Side-chain swaps in an antibody Fv against a DUF1488 family protein

The target is a DUF1488 family protein from Pigmentiphaga litoralis, or possibly one domain of it: MTFDVTARPDAEGVSFRMHFPDGPGDARVTALVLKEYFGASGSPDTLLEAYRANFRAIHAVAQQKALRGGQAGVTVETGDLKEWEIKGAAGVD

The starting Fv, with heavy (H:) and light (L:) chains each numbered sequentially and target residues left unprefixed, is: VH: QVQLVESGPGRVKPSQTLSLTCTVSGDSISNSSYYWNWIRQPAGKELEWIGRINSSGKTRYNPSLKSRVTISVDRSKNEFSLTLNSVTAADTAVYFCGRVNGENERAYWGQGTLVTVSS VL: AIQMTQSPSTLSASVGDRVTITCRASQDFSLGLAWYQQKPGKAPKLLIYDASSLQSGVPTRFSGSGSGTEFTLTISSLQPDDFASYYCQQTVLVTTFGRGTKVEIK

None of these binders has been made or assayed, so every structure and binding effect is a prediction.

Step 1. According to the structural model, H:Y35L increases binding to the target. The starting design has no reliable docked position, so there are no earlier contacts to compare. The new leucine in CDR-H1 makes no lasting contact either, which leaves the gain unexplained. This design becomes the parent, the best so far and the basis for the next swap.

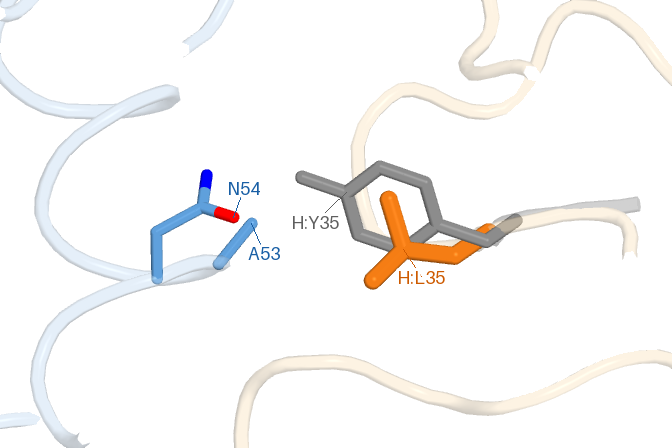
H:Y35L is shown near target A53 and N54, with the old side chain in gray, the new one in orange and target residues in blue. Each close-up shows one of several predicted models, with close polar atoms joined by dashes; the discussion ignores those that don't recur across predictions.

Step 2. Binding to the target under L:S30Y is predicted to be impaired. The serine in CDR-L1 only grazes Q63, whereas the tyrosine rests against H59 on a target helix. The large ring may fit this spot less comfortably than serine, a reminder that a new contact need not be a gain. The parent keeps L:S30.

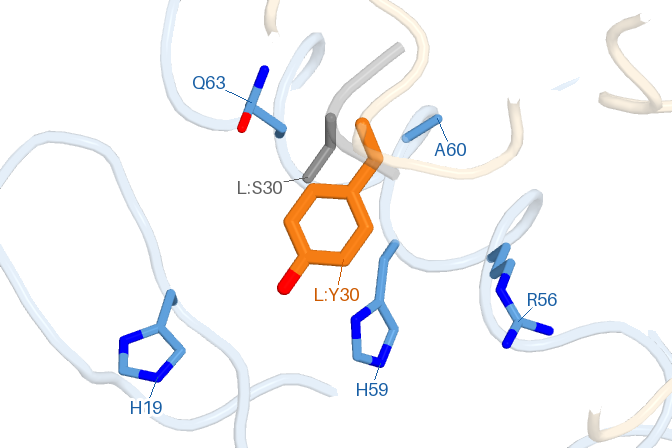
L:S30Y is shown with target H19, R56, H59, A60 and Q63.

Step 3. L:D50Y is expected to render the binder much less potent at binding the target. The aspartate in CDR-L2 lies against M1 and forms a salt bridge with R56. With tyrosine there, the Fv no longer has a convincing placement on the target. Losing the negative charge that pairs with the arginine is a likely cause, though the added bulk could also matter. L:D50 stays.

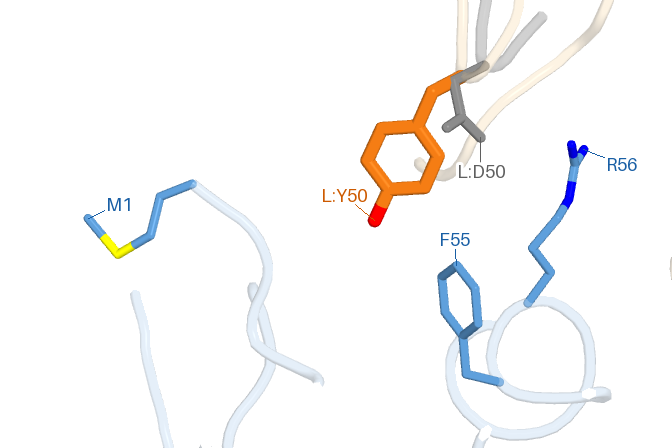
L:D50Y is shown with target M1, F55 and R56.

Step 4. In the model, H:L35K greatly increases binding. Where leucine had no stable partner, lysine hydrogen-bonds to the backbone of A53 and to target N54. Its long, flexible chain ends in a hydrogen-bond donor, which plausibly reaches polar atoms that leucine cannot use. Elsewhere, H:S56 settles against G39, while L:Q27 bonds to the W84 backbone and meets G88, suggesting that the whole Fv sits better. The swap passes into the parent.

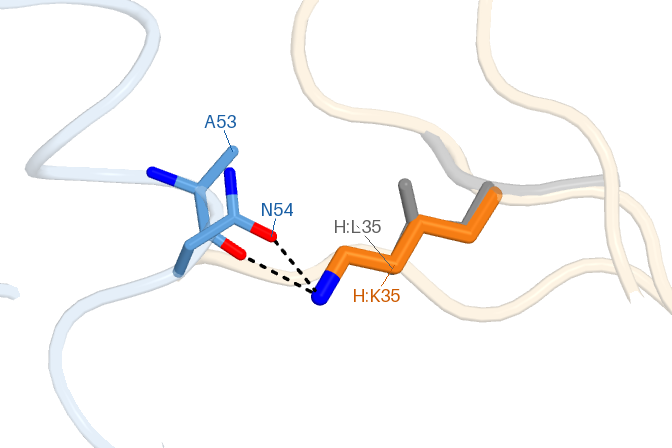
H:L35K is shown with target A53 and N54.

Step 5. Predicted binding under H:S33D is weakened. This CDR-H1 serine just brushes A53, and the aspartate finds no consistent partner. Across the interface, L:L31 comes away from F55 and L:L93 from W84. An unpaired charge is costly to shield from water and may nudge the Fv out of place. The serine is retained.

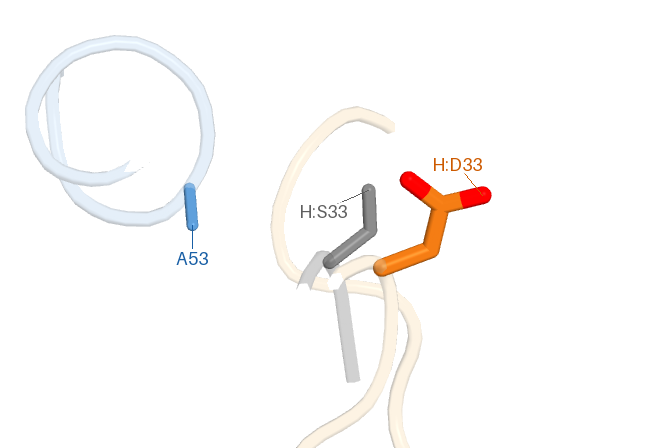
H:S33D is shown beside target A53.

Step 6. H:E103Q should leave the binder neither appreciably more nor less potent, as modelled. Glutamate and glutamine at this CDR-H3 position both lie against R52 and make a backbone hydrogen bond to R56, although the variant loses the contact between L:L93 and W84. The negative charge therefore seems dispensable, even beside arginines. The parent is unchanged.

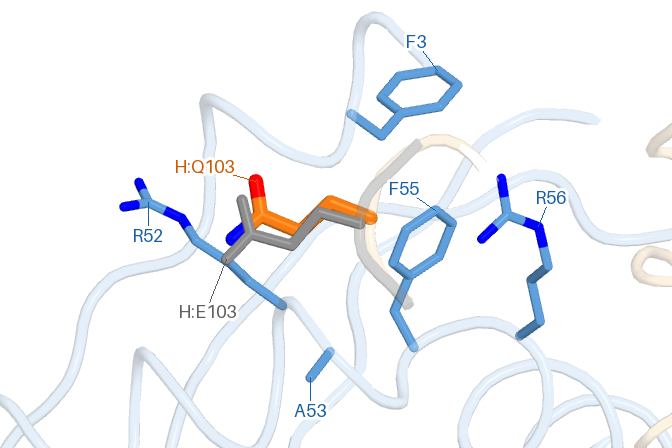
H:E103Q is shown with target F3, R52, A53, F55 and R56.

Step 7. According to the structural model, H:S55H+H:K58V increases binding. In CDR-H2, the serine had no regular contact, and the histidine lightly touches G39 in a target loop. The lysine bonded to the E36 backbone and lay against Y37 and G39, whereas valine only skims Y37, F38 and G39. L:L93 also leaves W84. These thinner contacts do not account for the gain, and neither swap can be credited alone. Both are carried forward.

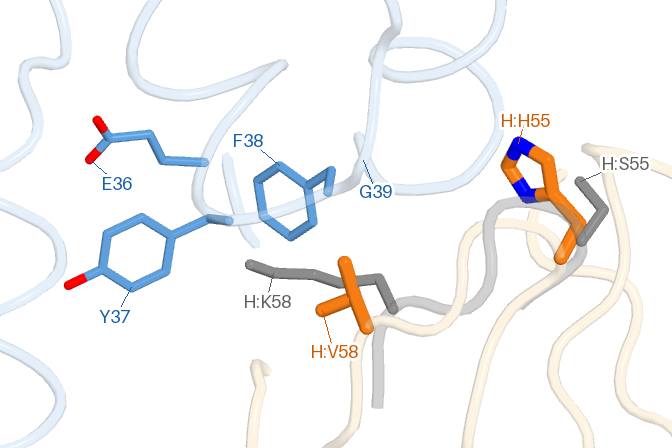
H:K58V and H:S55H are shown with target E36, Y37, F38 and G39.

Step 8. Binding under L:T91Y is computed to be severely impaired. The CDR-L3 threonine has no steady contact, and the tyrosine just reaches R56. L:L93 regains W84, but H:G102 and H:E103 lose their backbone hydrogen bonds to R56, and H:R60 loses its bond to the Y37 backbone. The ring probably crowds the space around R56 and disturbs the heavy chain's hold. L:T91 remains.

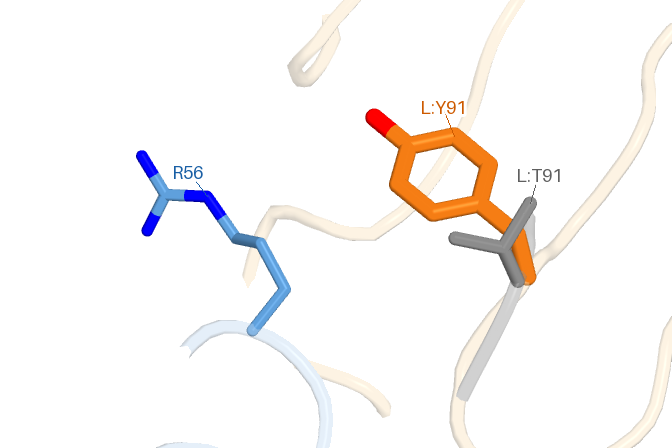
L:T91Y is shown beside target R56.

Step 9. H:N54E+H:G102I is predicted to make the binder less potent. H:N54 in CDR-H2 hydrogen-bonds to the F38 backbone, while the glutamate merely grazes the target's own N54. In CDR-H3, isoleucine keeps glycine's backbone bond to R56 and adds contact with A53. However, H:S56 loses its bond to the G39 backbone and H:E103 leaves R52. Glutamate lacks asparagine's amide donor, and isoleucine restricts a loop more than glycine does, so either could be responsible. Neither is kept.

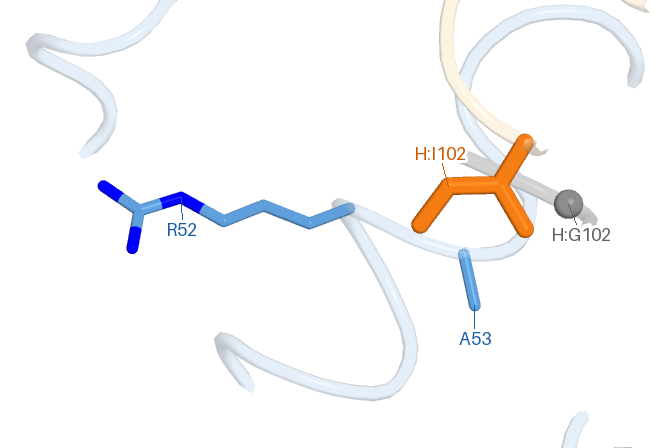
H:G102I is shown with target R52 and A53.

Step 10. The model has H:K35R+L:V92A sharply decreasing binding. Arginine keeps the positive charge but only brushes A53 and N54, without lysine's hydrogen bonds. In CDR-L3, valine nestles against A57, A60 and W84, of which alanine reaches only W84. L:Q27 also slips off W84 as L:L93 returns to it. A broader charged tip and an underfilled hydrophobic patch are both plausible causes. The parent stands.

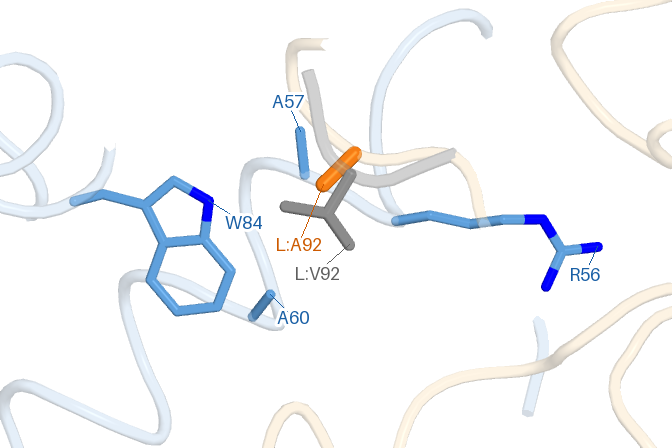
L:V92A is shown with target R56, A57, A60 and W84.

Step 11. Binding under H:R60F+H:E103M is predicted to be improved. In CDR-H2, phenylalanine keeps arginine's packing against Y37 but gives up the hydrogen bond to its backbone. Methionine stays against R52 without the glutamate's backbone bond to R56. H:V58 now presses on Y37 and L:L93 on W84, while H:S56 loses its bond to G39. Better nonpolar packing may outweigh the lost hydrogen bonds, though the share of each swap is unknown. Both enter the parent.

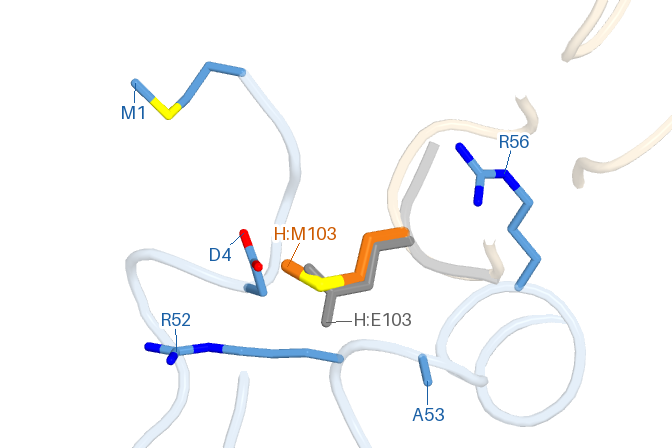
H:E103M is shown with target M1, D4, R52, A53 and R56.

Step 12. H:K35Y+L:V92I renders the binder far less potent in the prediction. Tyrosine still bonds to target N54 but not to the A53 backbone, and isoleucine meets A57, A60 and W84 just as valine does. H:M103 spreads onto N54, F55 and R56, yet H:N54 loses its bond to F38, H:G102 loses its bond to R56, and H:S56 leaves G39. The rigid ring at H:35 is a natural suspect, but the larger isoleucine cannot be excluded. Both swaps are dropped.

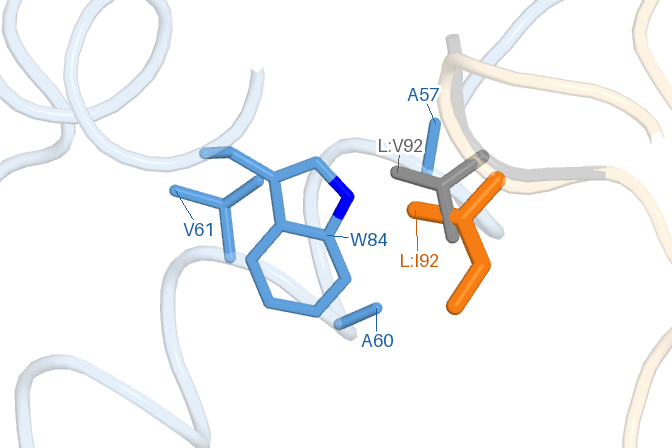
L:V92I is shown with target A57, A60, V61 and W84.

Step 13. According to the structural model, H:F60N greatly decreases binding. Phenylalanine lies against Y37, whereas the short, polar asparagine holds no contact, and L:L93 also parts from E85. This single swap suggests that H:60 needs enough reach and surface to cover the tyrosine, which arginine also offered. H:F60 is kept.

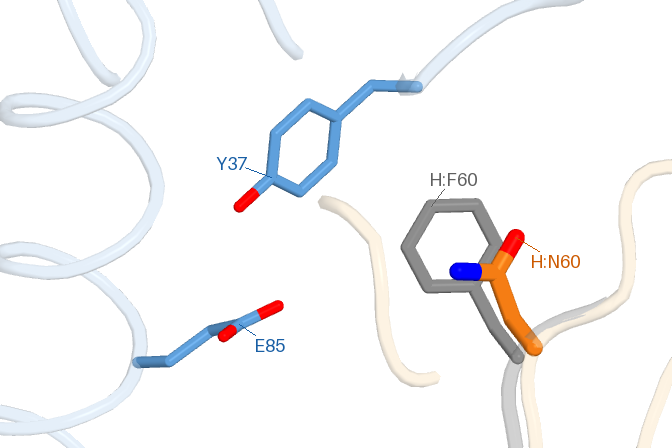
H:F60N is shown with target Y37 and E85.

Step 14. Modelled binding under H:S32N+L:D50E is impaired. Asparagine in CDR-H1 preserves serine's hydrogen bond to E49, and glutamate preserves the salt bridge to R56 while also leaning on that residue. However, L:Q27 loses its bond to Q64, and L:L31 comes off R56. Each new side chain is longer, so holding the same partners may displace the neighbors, though the two effects cannot be separated. The parent stays as it is.

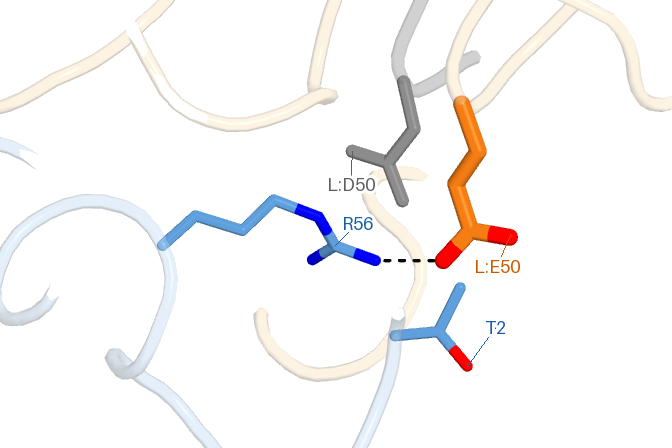
L:D50E is shown with target T2 and R56.

Step 15. H:K35F+H:M103E is expected to leave the binder much less potent. Phenylalanine has no side-chain donor and makes only glancing contact with A53 and N54. Glutamate keeps the packing on R52 and restores the backbone bond to R56, while L:L93 gains A57 and loses E85. Because earlier parents accommodated H:E103, the missing lysine is the likelier cause, although this pair does not isolate it. Neither swap is adopted.

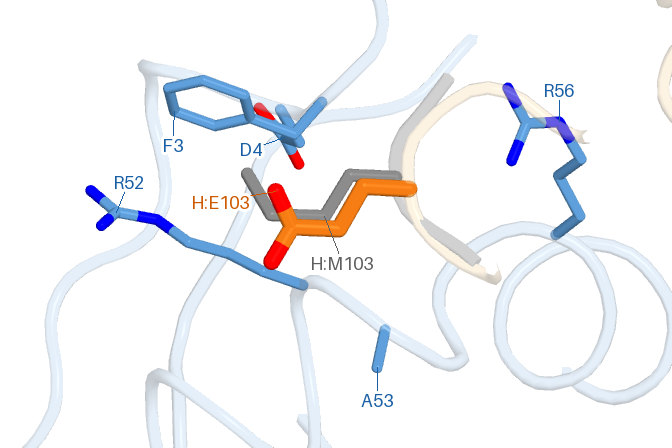
H:M103E is shown with target F3, D4, R52, A53 and R56.

The best design overall is the parent from step 11, which differs from the start by H:Y35K+H:S55H+H:K58V+H:R60F+H:E103M. It has a confidently modelled interface and is predicted to bind far better than the starting Fv.

Its sequence is: VH: QVQLVESGPGRVKPSQTLSLTCTVSGDSISNSSYKWNWIRQPAGKELEWIGRINHSGVTFYNPSLKSRVTISVDRSKNEFSLTLNSVTAADTAVYFCGRVNGMNERAYWGQGTLVTVSS VL: AIQMTQSPSTLSASVGDRVTITCRASQDFSLGLAWYQQKPGKAPKLLIYDASSLQSGVPTRFSGSGSGTEFTLTISSLQPDDFASYYCQQTVLVTTFGRGTKVEIK

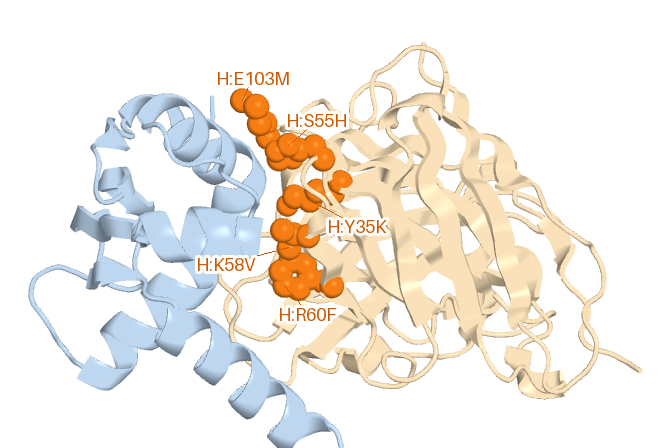
The whole final complex is shown with the target in pale blue, the binder in pale orange and the side chains that differ from the start as orange spheres.

The predictions favor a binder that holds the target's helical stretch from E49 to Q64 with precisely placed polar groups. The clearest preference is lysine at H:35, bonding to the A53 backbone and N54; designs with leucine, arginine or an aromatic ring there all fare worse, though most of those comparisons include another swap. R56 is met by acidic side chains at L:D50 and H:E105, the backbone of H:G102 and the nonpolar L:L31. H:S32 bonds to E49, L:D28 to Q63 and L:Q27 to Q64.

On either side, the models favor nonpolar cover. Y37 takes a large side chain such as H:F60, with H:V58 alongside and the H:N54 amide bonding to the F38 backbone. L:V92 fits against A57, A60 and W84, while L:I2 meets W84 and L:L93 spans F38, L81, W84 and E85. Against R52, H:103 needs no charge, and methionine serves in the best design.

The predictions disfavor tyrosine at L:30, L:50 or L:91, aspartate at H:33 and a short polar residue at H:60. They also counsel care with conservative swaps at established contacts, since a side chain can keep its own partner while its neighbors lose theirs.